Engineer: This site on a putative pterin-4-alpha-carbinolamine dehydratase mixes charged and greasy side chains on neighbouring helices. How does a nanobody cover the greasy ones without leaving buried charges unpaired?

The target is MRKAEIVYTVAMAKHCIPCEISAASMLAKEISFRLPALPGWRAENNHHLIKDFKFSDFKSALEFVNKVGSLAEEEGHHPDIELAWGKVTIKLFTHSISGLSENDFLMAEFIEALANKN

The starting nanobody is QVQLVESGGGLVQAGGSLRLSCAASRRTSSFLTMAWFRQAPGKEREFVAKISFTGRTITYGDSVKGRFTISRDNAEYLVYLQMDSLKPEDTAVYYCAAADIVVKSTPAEDFDYWGQGTQVTVSS

Folding the sequences together gives this model.
Amino acid sequence: MRKAEIVYTVAMAKHCIPCEISAASMLAKEISFRLPALPGWRAENNHHLIKDFKFSDFKSALEFVNKVGSLAEEEGHHPDIELAWGKVTIKLFTHSISGLSENDFLMAEFIEALANKN
Amino acid sequence: QVQLVESGGGLVQAGGSLRLSCAASRRTSSFLTMAWFRQAPGKEREFVAKISFTGRTITYGDSVKGRFTISRDNAEYLVYLQMDSLKPEDTAVYYCAAADIVVKSTPAEDFDYWGQGTQVTVSS
Repeated sequence: MRKAEIVYTVAMAKHCIPCEISAASMLAKEISFRLPALPGWRAENNHHLIKDFKFSDFKSALEFVNKVGSLAEEEGHHPDIELAWGKVTIKLFTHSISGLSENDFLMAEFIEALANKN
Repeated sequence: QVQLVESGGGLVQAGGSLRLSCAASRRTSSFLTMAWFRQAPGKEREFVAKISFTGRTITYGDSVKGRFTISRDNAEYLVYLQMDSLKPEDTAVYYCAAADIVVKSTPAEDFDYWGQGTQVTVSS
């Protein structure tokens, strides 16, 4: 199935799907095109997406980490997570292709929705 | 203190349709699980449907599967229950429920936040 054929209605929301072993990682042009839709995220070496999320205390950061973990388990696509007092760093990439896939961008969107409190 | 508010209930003839909505009283909810329950007079509260944060995991009670559809709009902090092919036995007060965790089963005690309920009455 082509990527374009997956996007057709709101009722058919996109979800993470396993990447084929032969799939290529996203190229710099596509990453640059997609990244503005994710304010505060950056792409390092075209390999991973990364963003720091700030919190008022450790408890709030830990609660966010636990929710991100639950989201990742449900979608089957897992970020690297660093928890510190008042800060969570999220890194996303697709290990099987050593780079970025649609799943990484989908997860970043879900994490943004999870973090939105206003 | 978050309060869930249901709307869309009413009287409908058998075979008809209704759409219930549930909104948080404050736009702060990142609830990992949202659900609908119902309670008919003289009966225990019955699980109707639940939906995960992403919508990937949806569970229906056996009595409503194929007729009811749960959905959510995280941008607007809403959850919906589309009820089609309504039967008189669907008559109940419908409650919206939410949890800050992924709820793996259906018991009501796993949900921490509840609405006041909205009456649905299906006439024969």

Analyst: It starts with CDR1 and CDR3 near the target's Lys67, and CDR2 spanning Glu74, Glu75 and the hydrophobic Phe110, Ala113 and Leu114. Numbering is sequential along each chain, not an antibody scheme. All structures and outcomes here are model predictions, and experiments might disagree.

Engineer: The binder's Phe53, in CDR2, rests on the target's Ala113 and Leu114. What does Phe53→Tyr do?

Analyst: The mutant ranks lower and has no reliable pose, so the start remains the working design. The added hydroxyl may be unwelcome on this nonpolar patch.

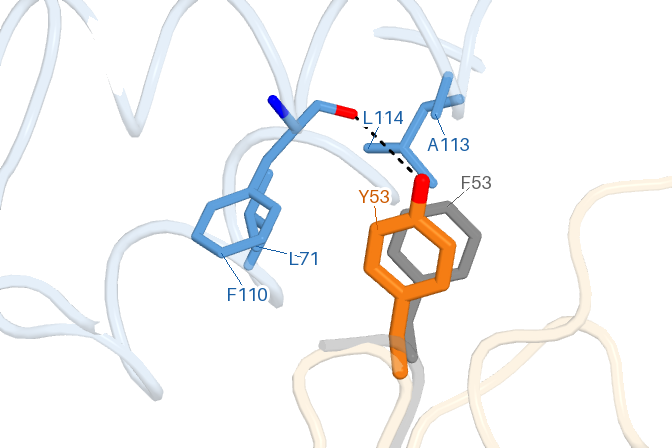
Phe53→Tyr near the target's Phe110, Ala113 and Leu114, with the old side chain gray, the new one orange and target residues blue. These views use one predicted model apiece and draw its polar contacts as dashes; some don't hold up in repeat predictions, and the text doesn't count them.

Engineer: In CDR1, Ser30 hydrogen-bonds to the target's Lys67 and Leu114, and Leu32 lies against Lys67. What about Ser30→Asp/Leu32→Gln?

Analyst: It is far less likely to bind, by the model, and is dropped. No dependable pose emerges. Extra polarity near hydrophobic surface could be costly, but the two changes cannot be separated.

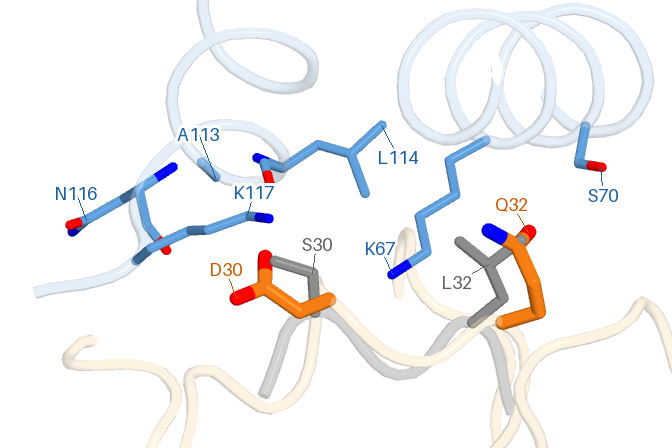
Ser30→Asp/Leu32→Gln laid onto the earlier design's pose, near the target's Lys67, Ser70 and Leu114.

Engineer: And Ser30→Thr alone, starting from those same bonds to the target's Lys67 and Leu114?

Analyst: It ranks about level, so the working design stands. Thr30 only grazes Lys67, and the binder's Asp100 stops packing there, while its Thr54 gains a backbone hydrogen bond to the target's His15. Either those shifts offset each other or the serine's bonds matter little.

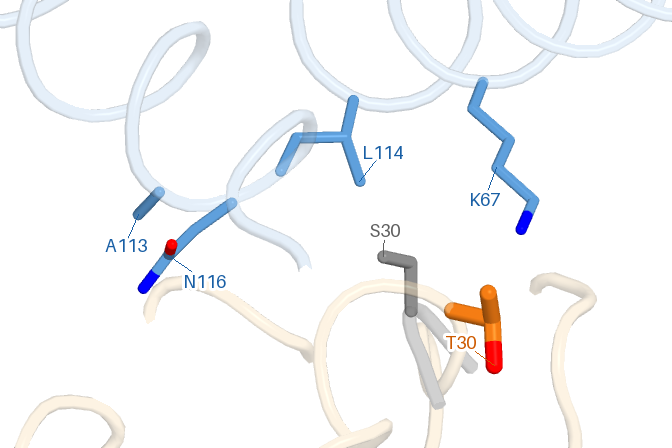
Ser30→Thr beside the target's Lys67 and Leu114.

Engineer: In CDR2, Thr54 hydrogen-bonds to the target's Glu75 and touches Phe110. Arg56 forms a salt bridge with Glu75 and reaches His15, Cys16 and Glu74. How does Thr54→Phe/Arg56→Asn fare?

Analyst: It ranks far lower, cannot be placed with confidence, and is discarded. Losing both a hydroxyl and a positive charge probably leaves Glu75 short of partners, and the ring may crowd the site.

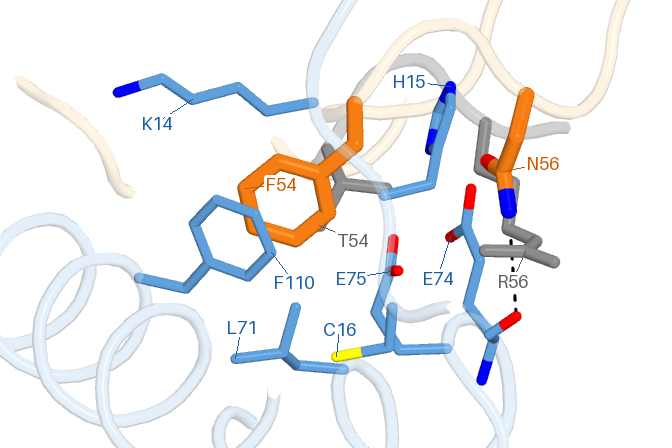
Thr54→Phe/Arg56→Asn among the target's His15, Glu74, Glu75 and Phe110.

Engineer: Val102, in CDR3, just brushes the target's Ser70. What comes of Val102→Leu?

Analyst: This mutant ranks higher and becomes the working design. Leu102 lies against Ser70 and Glu74, so the longer side chain seems to fill a gap that valine leaves. The binder's Arg27 and Tyr77 also gain contacts with the target's Asn118.

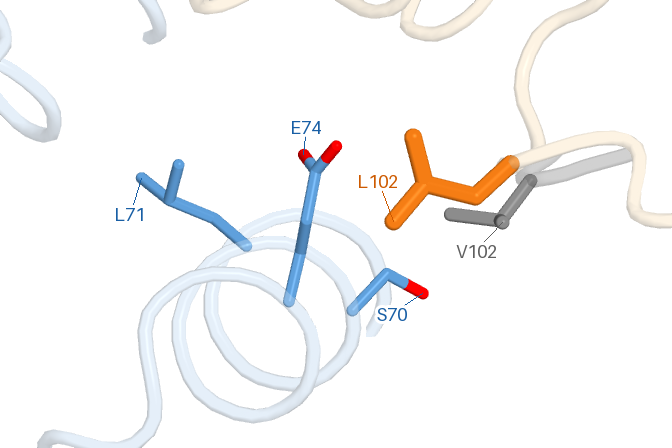
Val102→Leu facing the target's Ser70, Leu71 and Glu74.

Engineer: The binder's Ser52 hydrogen-bonds to the target's Glu74, while Arg56 now packs against Glu74 and Glu75 and pairs with the latter's charge. What about Ser52→Gly/Arg56→Lys?

Analyst: By the model, it is more likely to bind, and both changes carry forward. Gly52 hardly meets Glu74, and the salt bridge goes. Lys56 instead hydrogen-bonds to the backbones of the target's Cys16 and Glu75, touches His15, and bonds to Glu74 through its own backbone. The binder's Leu32 gains contact with the target's Ser70, Leu71 and Leu114, while the Asn118 contacts disappear. Trimming the loop may let it sit closer, though neither change can take the credit alone.

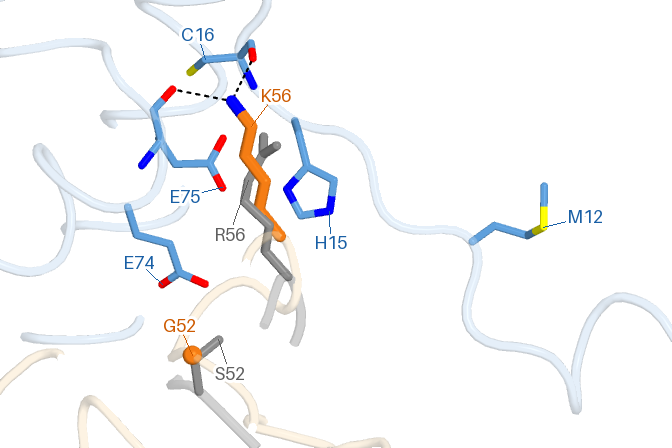
Ser52→Gly/Arg56→Lys near the target's His15, Cys16, Glu74 and Glu75.

Engineer: Ile101, in CDR3, scarcely reaches the target's Ser70. Does Ile101→Leu matter?

Analyst: It ranks higher and joins the working design. Leu101 spreads over the target's Asn66, Lys67 and Ser70, although the binder's Leu32 loses Leu114. These side chains are isomers, so shape is the likely explanation: leucine branches farther from the backbone.

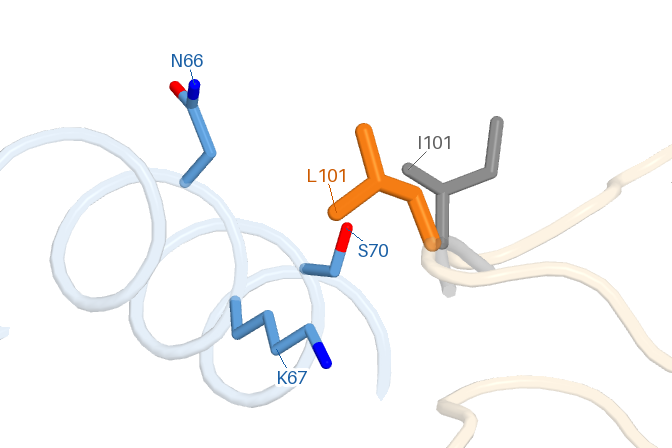
Ile101→Leu alongside the target's Asn66, Lys67 and Ser70.

Engineer: The binder's Leu32 now sits on the target's Lys67, Ser70 and Leu71. What happens with Leu32→Asp?

Analyst: The model makes it far less likely to bind, so leucine stays. Asp32 hydrogen-bonds to Ser70 but gives up the packing and puts a negative charge near the target's Glu74, which also loses a hydrogen bond from the binder's Thr57. Repulsion and lost hydrophobic cover probably outweigh the new bond.

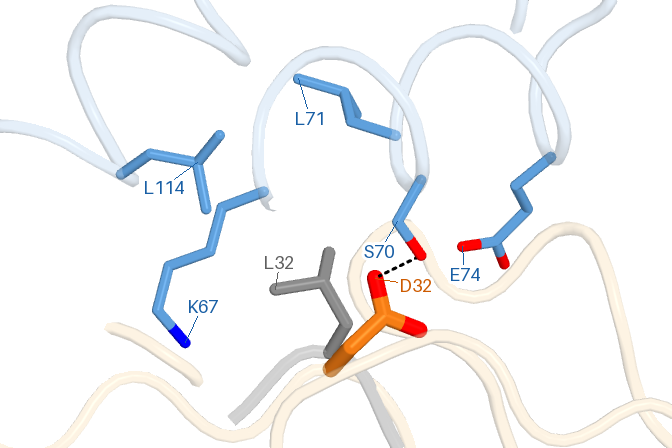
Leu32→Asp among the target's Lys67, Ser70, Leu71 and Glu74.

Engineer: Consider Phe53→Tyr/Leu101→Tyr. The binder's Phe53 covers the target's Ala113 and Leu114, with a backbone bond to Glu74, and Leu101 covers Asn66, Lys67 and Ser70.

Analyst: The pair ranks lower and is set aside. Tyr53 keeps Glu74 and Leu114 but loses Ala113, and Tyr101 merely skims Ser70. Both seem to fit less closely, though only the change at 53 also ranks lower as a single mutant.

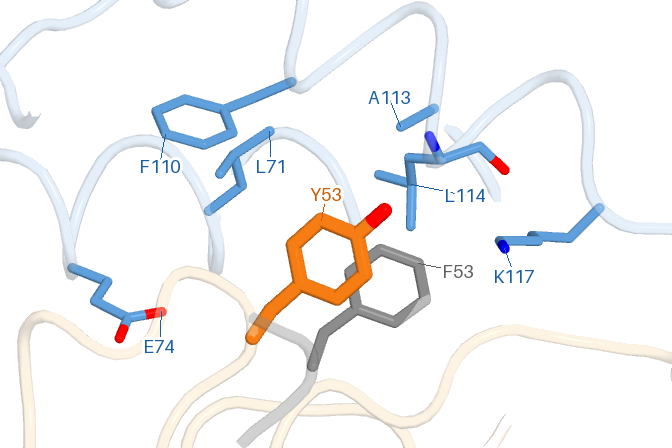
Phe53→Tyr near the target's Glu74, Ala113 and Leu114.

Engineer: What of Ser29→Tyr/Leu32→Phe/Gly52→Glu/Thr57→Ser? The binder's Ser29 grazes the target's Lys67 and Lys117, and Leu32 packs on Lys67, Ser70 and Leu71. Gly52 is just within reach of Glu74, to which Thr57 hydrogen-bonds.

Analyst: It ranks far lower, with no trustworthy pose, and none of it is kept. Placing Glu52 beside the target's Glu74 is a plausible cause, but any of the changes could contribute.

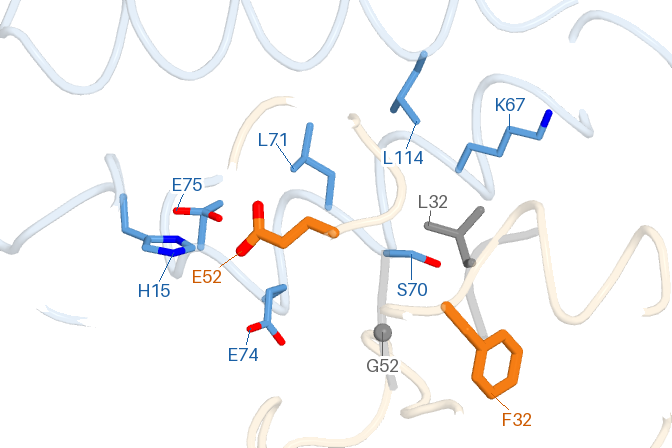
Leu32→Phe/Gly52→Glu near the target's Lys67, Leu71, Glu74 and Glu75.

Engineer: How does Phe53→Met do, replacing the ring that lies on the target's Ala113 and Leu114?

Analyst: It is much less likely to bind, by the model, and phenylalanine remains. Met53 holds Leu114 and the backbone bond to Glu74 but, like tyrosine, loses Ala113. Hydrophobicity alone appears insufficient, and a flat, rigid, nonpolar ring may suit this patch best.

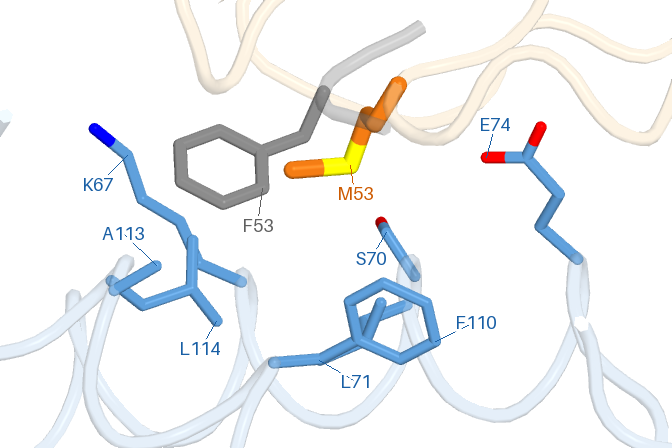
Phe53→Met beside the target's Phe110, Ala113 and Leu114.

Engineer: The binder's Thr54 now hydrogen-bonds to the target's Glu74 and Glu75, packing against both and Phe110. What does Thr54→Gly give?

Analyst: It ranks far lower and yields no convincing pose, so threonine stays. Glycine offers neither a hydroxyl for the acids nor a methyl for packing, and its flexibility may loosen the loop.

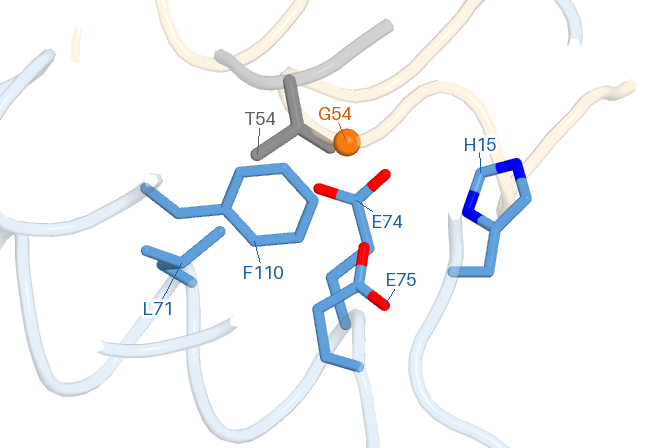
Thr54→Gly near the target's Glu74, Glu75 and Phe110.

Engineer: Take Ser30→Thr/Leu32→Tyr/Thr57→Ile/Lys104→Arg. The binder's Ser30 bonds through its backbone to the target's Lys67, and Leu32 covers Lys67, Ser70 and Leu71. Thr57 bonds to Glu74 through both backbone and side chain, and Lys104, in CDR3, hardly touches Glu73.

Analyst: This mutant is more likely to bind, by the model, and becomes the working design. Tyr32 packs against the target's Ser70, Leu71, Glu74 and Leu114, and hydrogen-bonds to Glu74 and the backbones of Ser70 and Leu71. Arg104 forms a salt bridge with Glu73. Thr30 and Ile57 keep their backbone bonds, though Ile57 has no hydroxyl for Glu74. The tyrosine and arginine look like the main gains, but nothing isolates either.

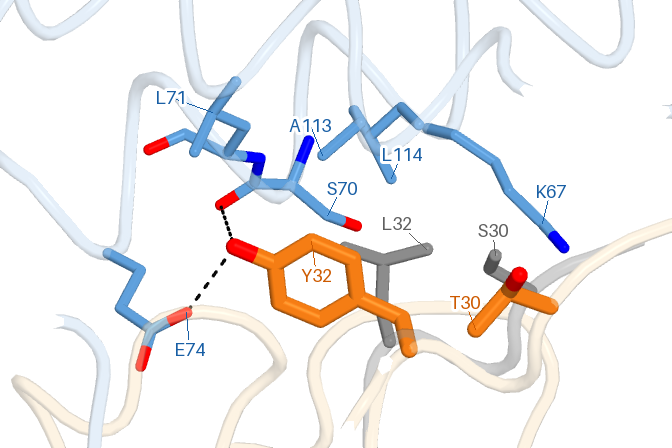
Ser30→Thr/Leu32→Tyr among the target's Lys67, Ser70, Leu71, Glu74 and Leu114.

Engineer: The binder's Phe31, in CDR1, lightly touches the target's Lys67, and Thr54 still meets Glu74, Glu75 and Phe110. What about Phe31→Asn/Thr54→Ser?

Analyst: It ranks far lower, its pose is uncertain, and the working design is unchanged. Serine keeps the hydroxyl, so threonine's methyl may matter too. Alternatively, Phe31 may support the shape of its loop.

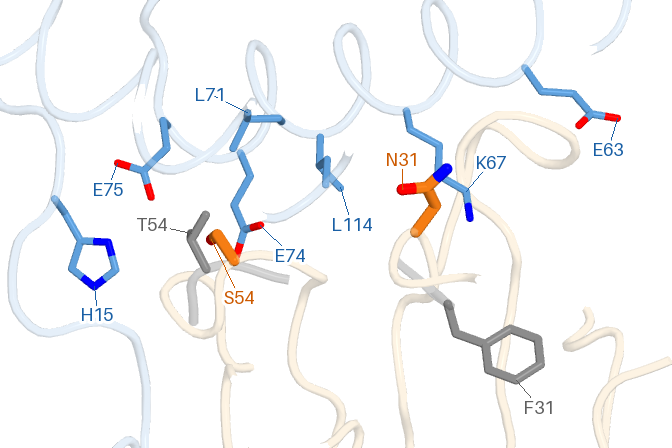
Phe31→Asn/Thr54→Ser laid onto the earlier design's pose, near the target's Lys67, Glu74 and Glu75.

Engineer: The binder's Ile57 leans on the target's Glu74 and bonds to it through the backbone. And Ile57→Leu?

Analyst: The ranking is essentially unchanged, and isoleucine is retained. Leu57 makes the same contacts, suggesting that branching matters little here.

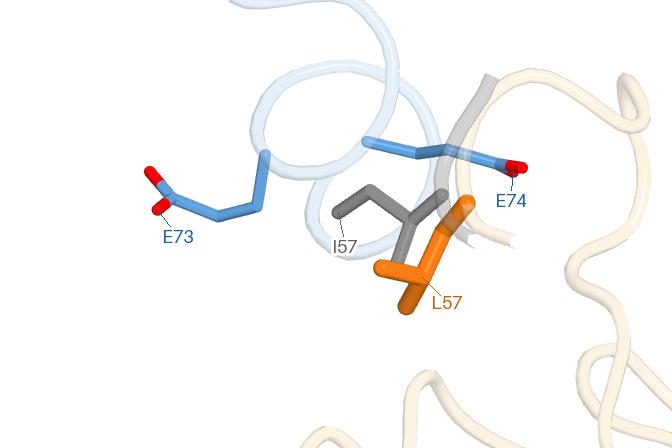
Ile57→Leu next to the target's Glu73 and Glu74.

Engineer: Which design comes out best overall?

Analyst: The one carrying Ser30→Thr/Leu32→Tyr/Ser52→Gly/Arg56→Lys/Thr57→Ile/Ile101→Leu/Val102→Leu/Lys104→Arg. It ranks far higher than the start, and its predicted interface is confident.

Its sequence is QVQLVESGGGLVQAGGSLRLSCAASRRTSTFYTMAWFRQAPGKEREFVAKIGFTGKIITYGDSVKGRFTISRDNAEYLVYLQMDSLKPEDTAVYYCAAADLLVRSTPAEDFDYWGQGTQVTVSS

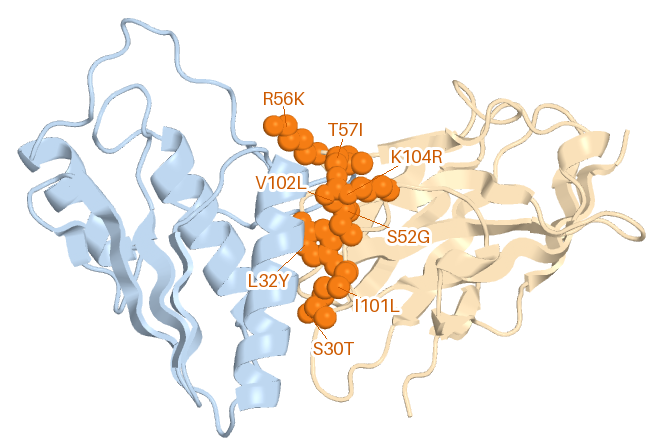
The final complex, with the target pale blue, the binder pale orange and side chains that differ from the start as orange spheres.

Engineer: What does this target want from a binder?

Analyst: The predictions favor surrounding the target's Glu74 with hydrogen-bond donors, chiefly the backbone of binder residues 53 to 57 and the side chains of Thr54 and Tyr32. They favor phenylalanine at binder position 53 for the target's Ala113 and Leu114, and threonine at 54 for Glu75 and Phe110. Leucines at 101 and 102 suit the helix face from the target's Asn66 to Glu74.

With less certainty, since they arrive in combinations, they favor the binder's Tyr32 for combined packing and bonding, Gly52 with Lys56 near the target's His15 and Glu75, and Arg104 opposite Glu73. Binder positions 30 and 57 look more tolerant of similar side chains. The predictions argue against acidic side chains near the target's Glu74, against tyrosine or methionine at binder position 53, and against stripping away the side chain of Thr54.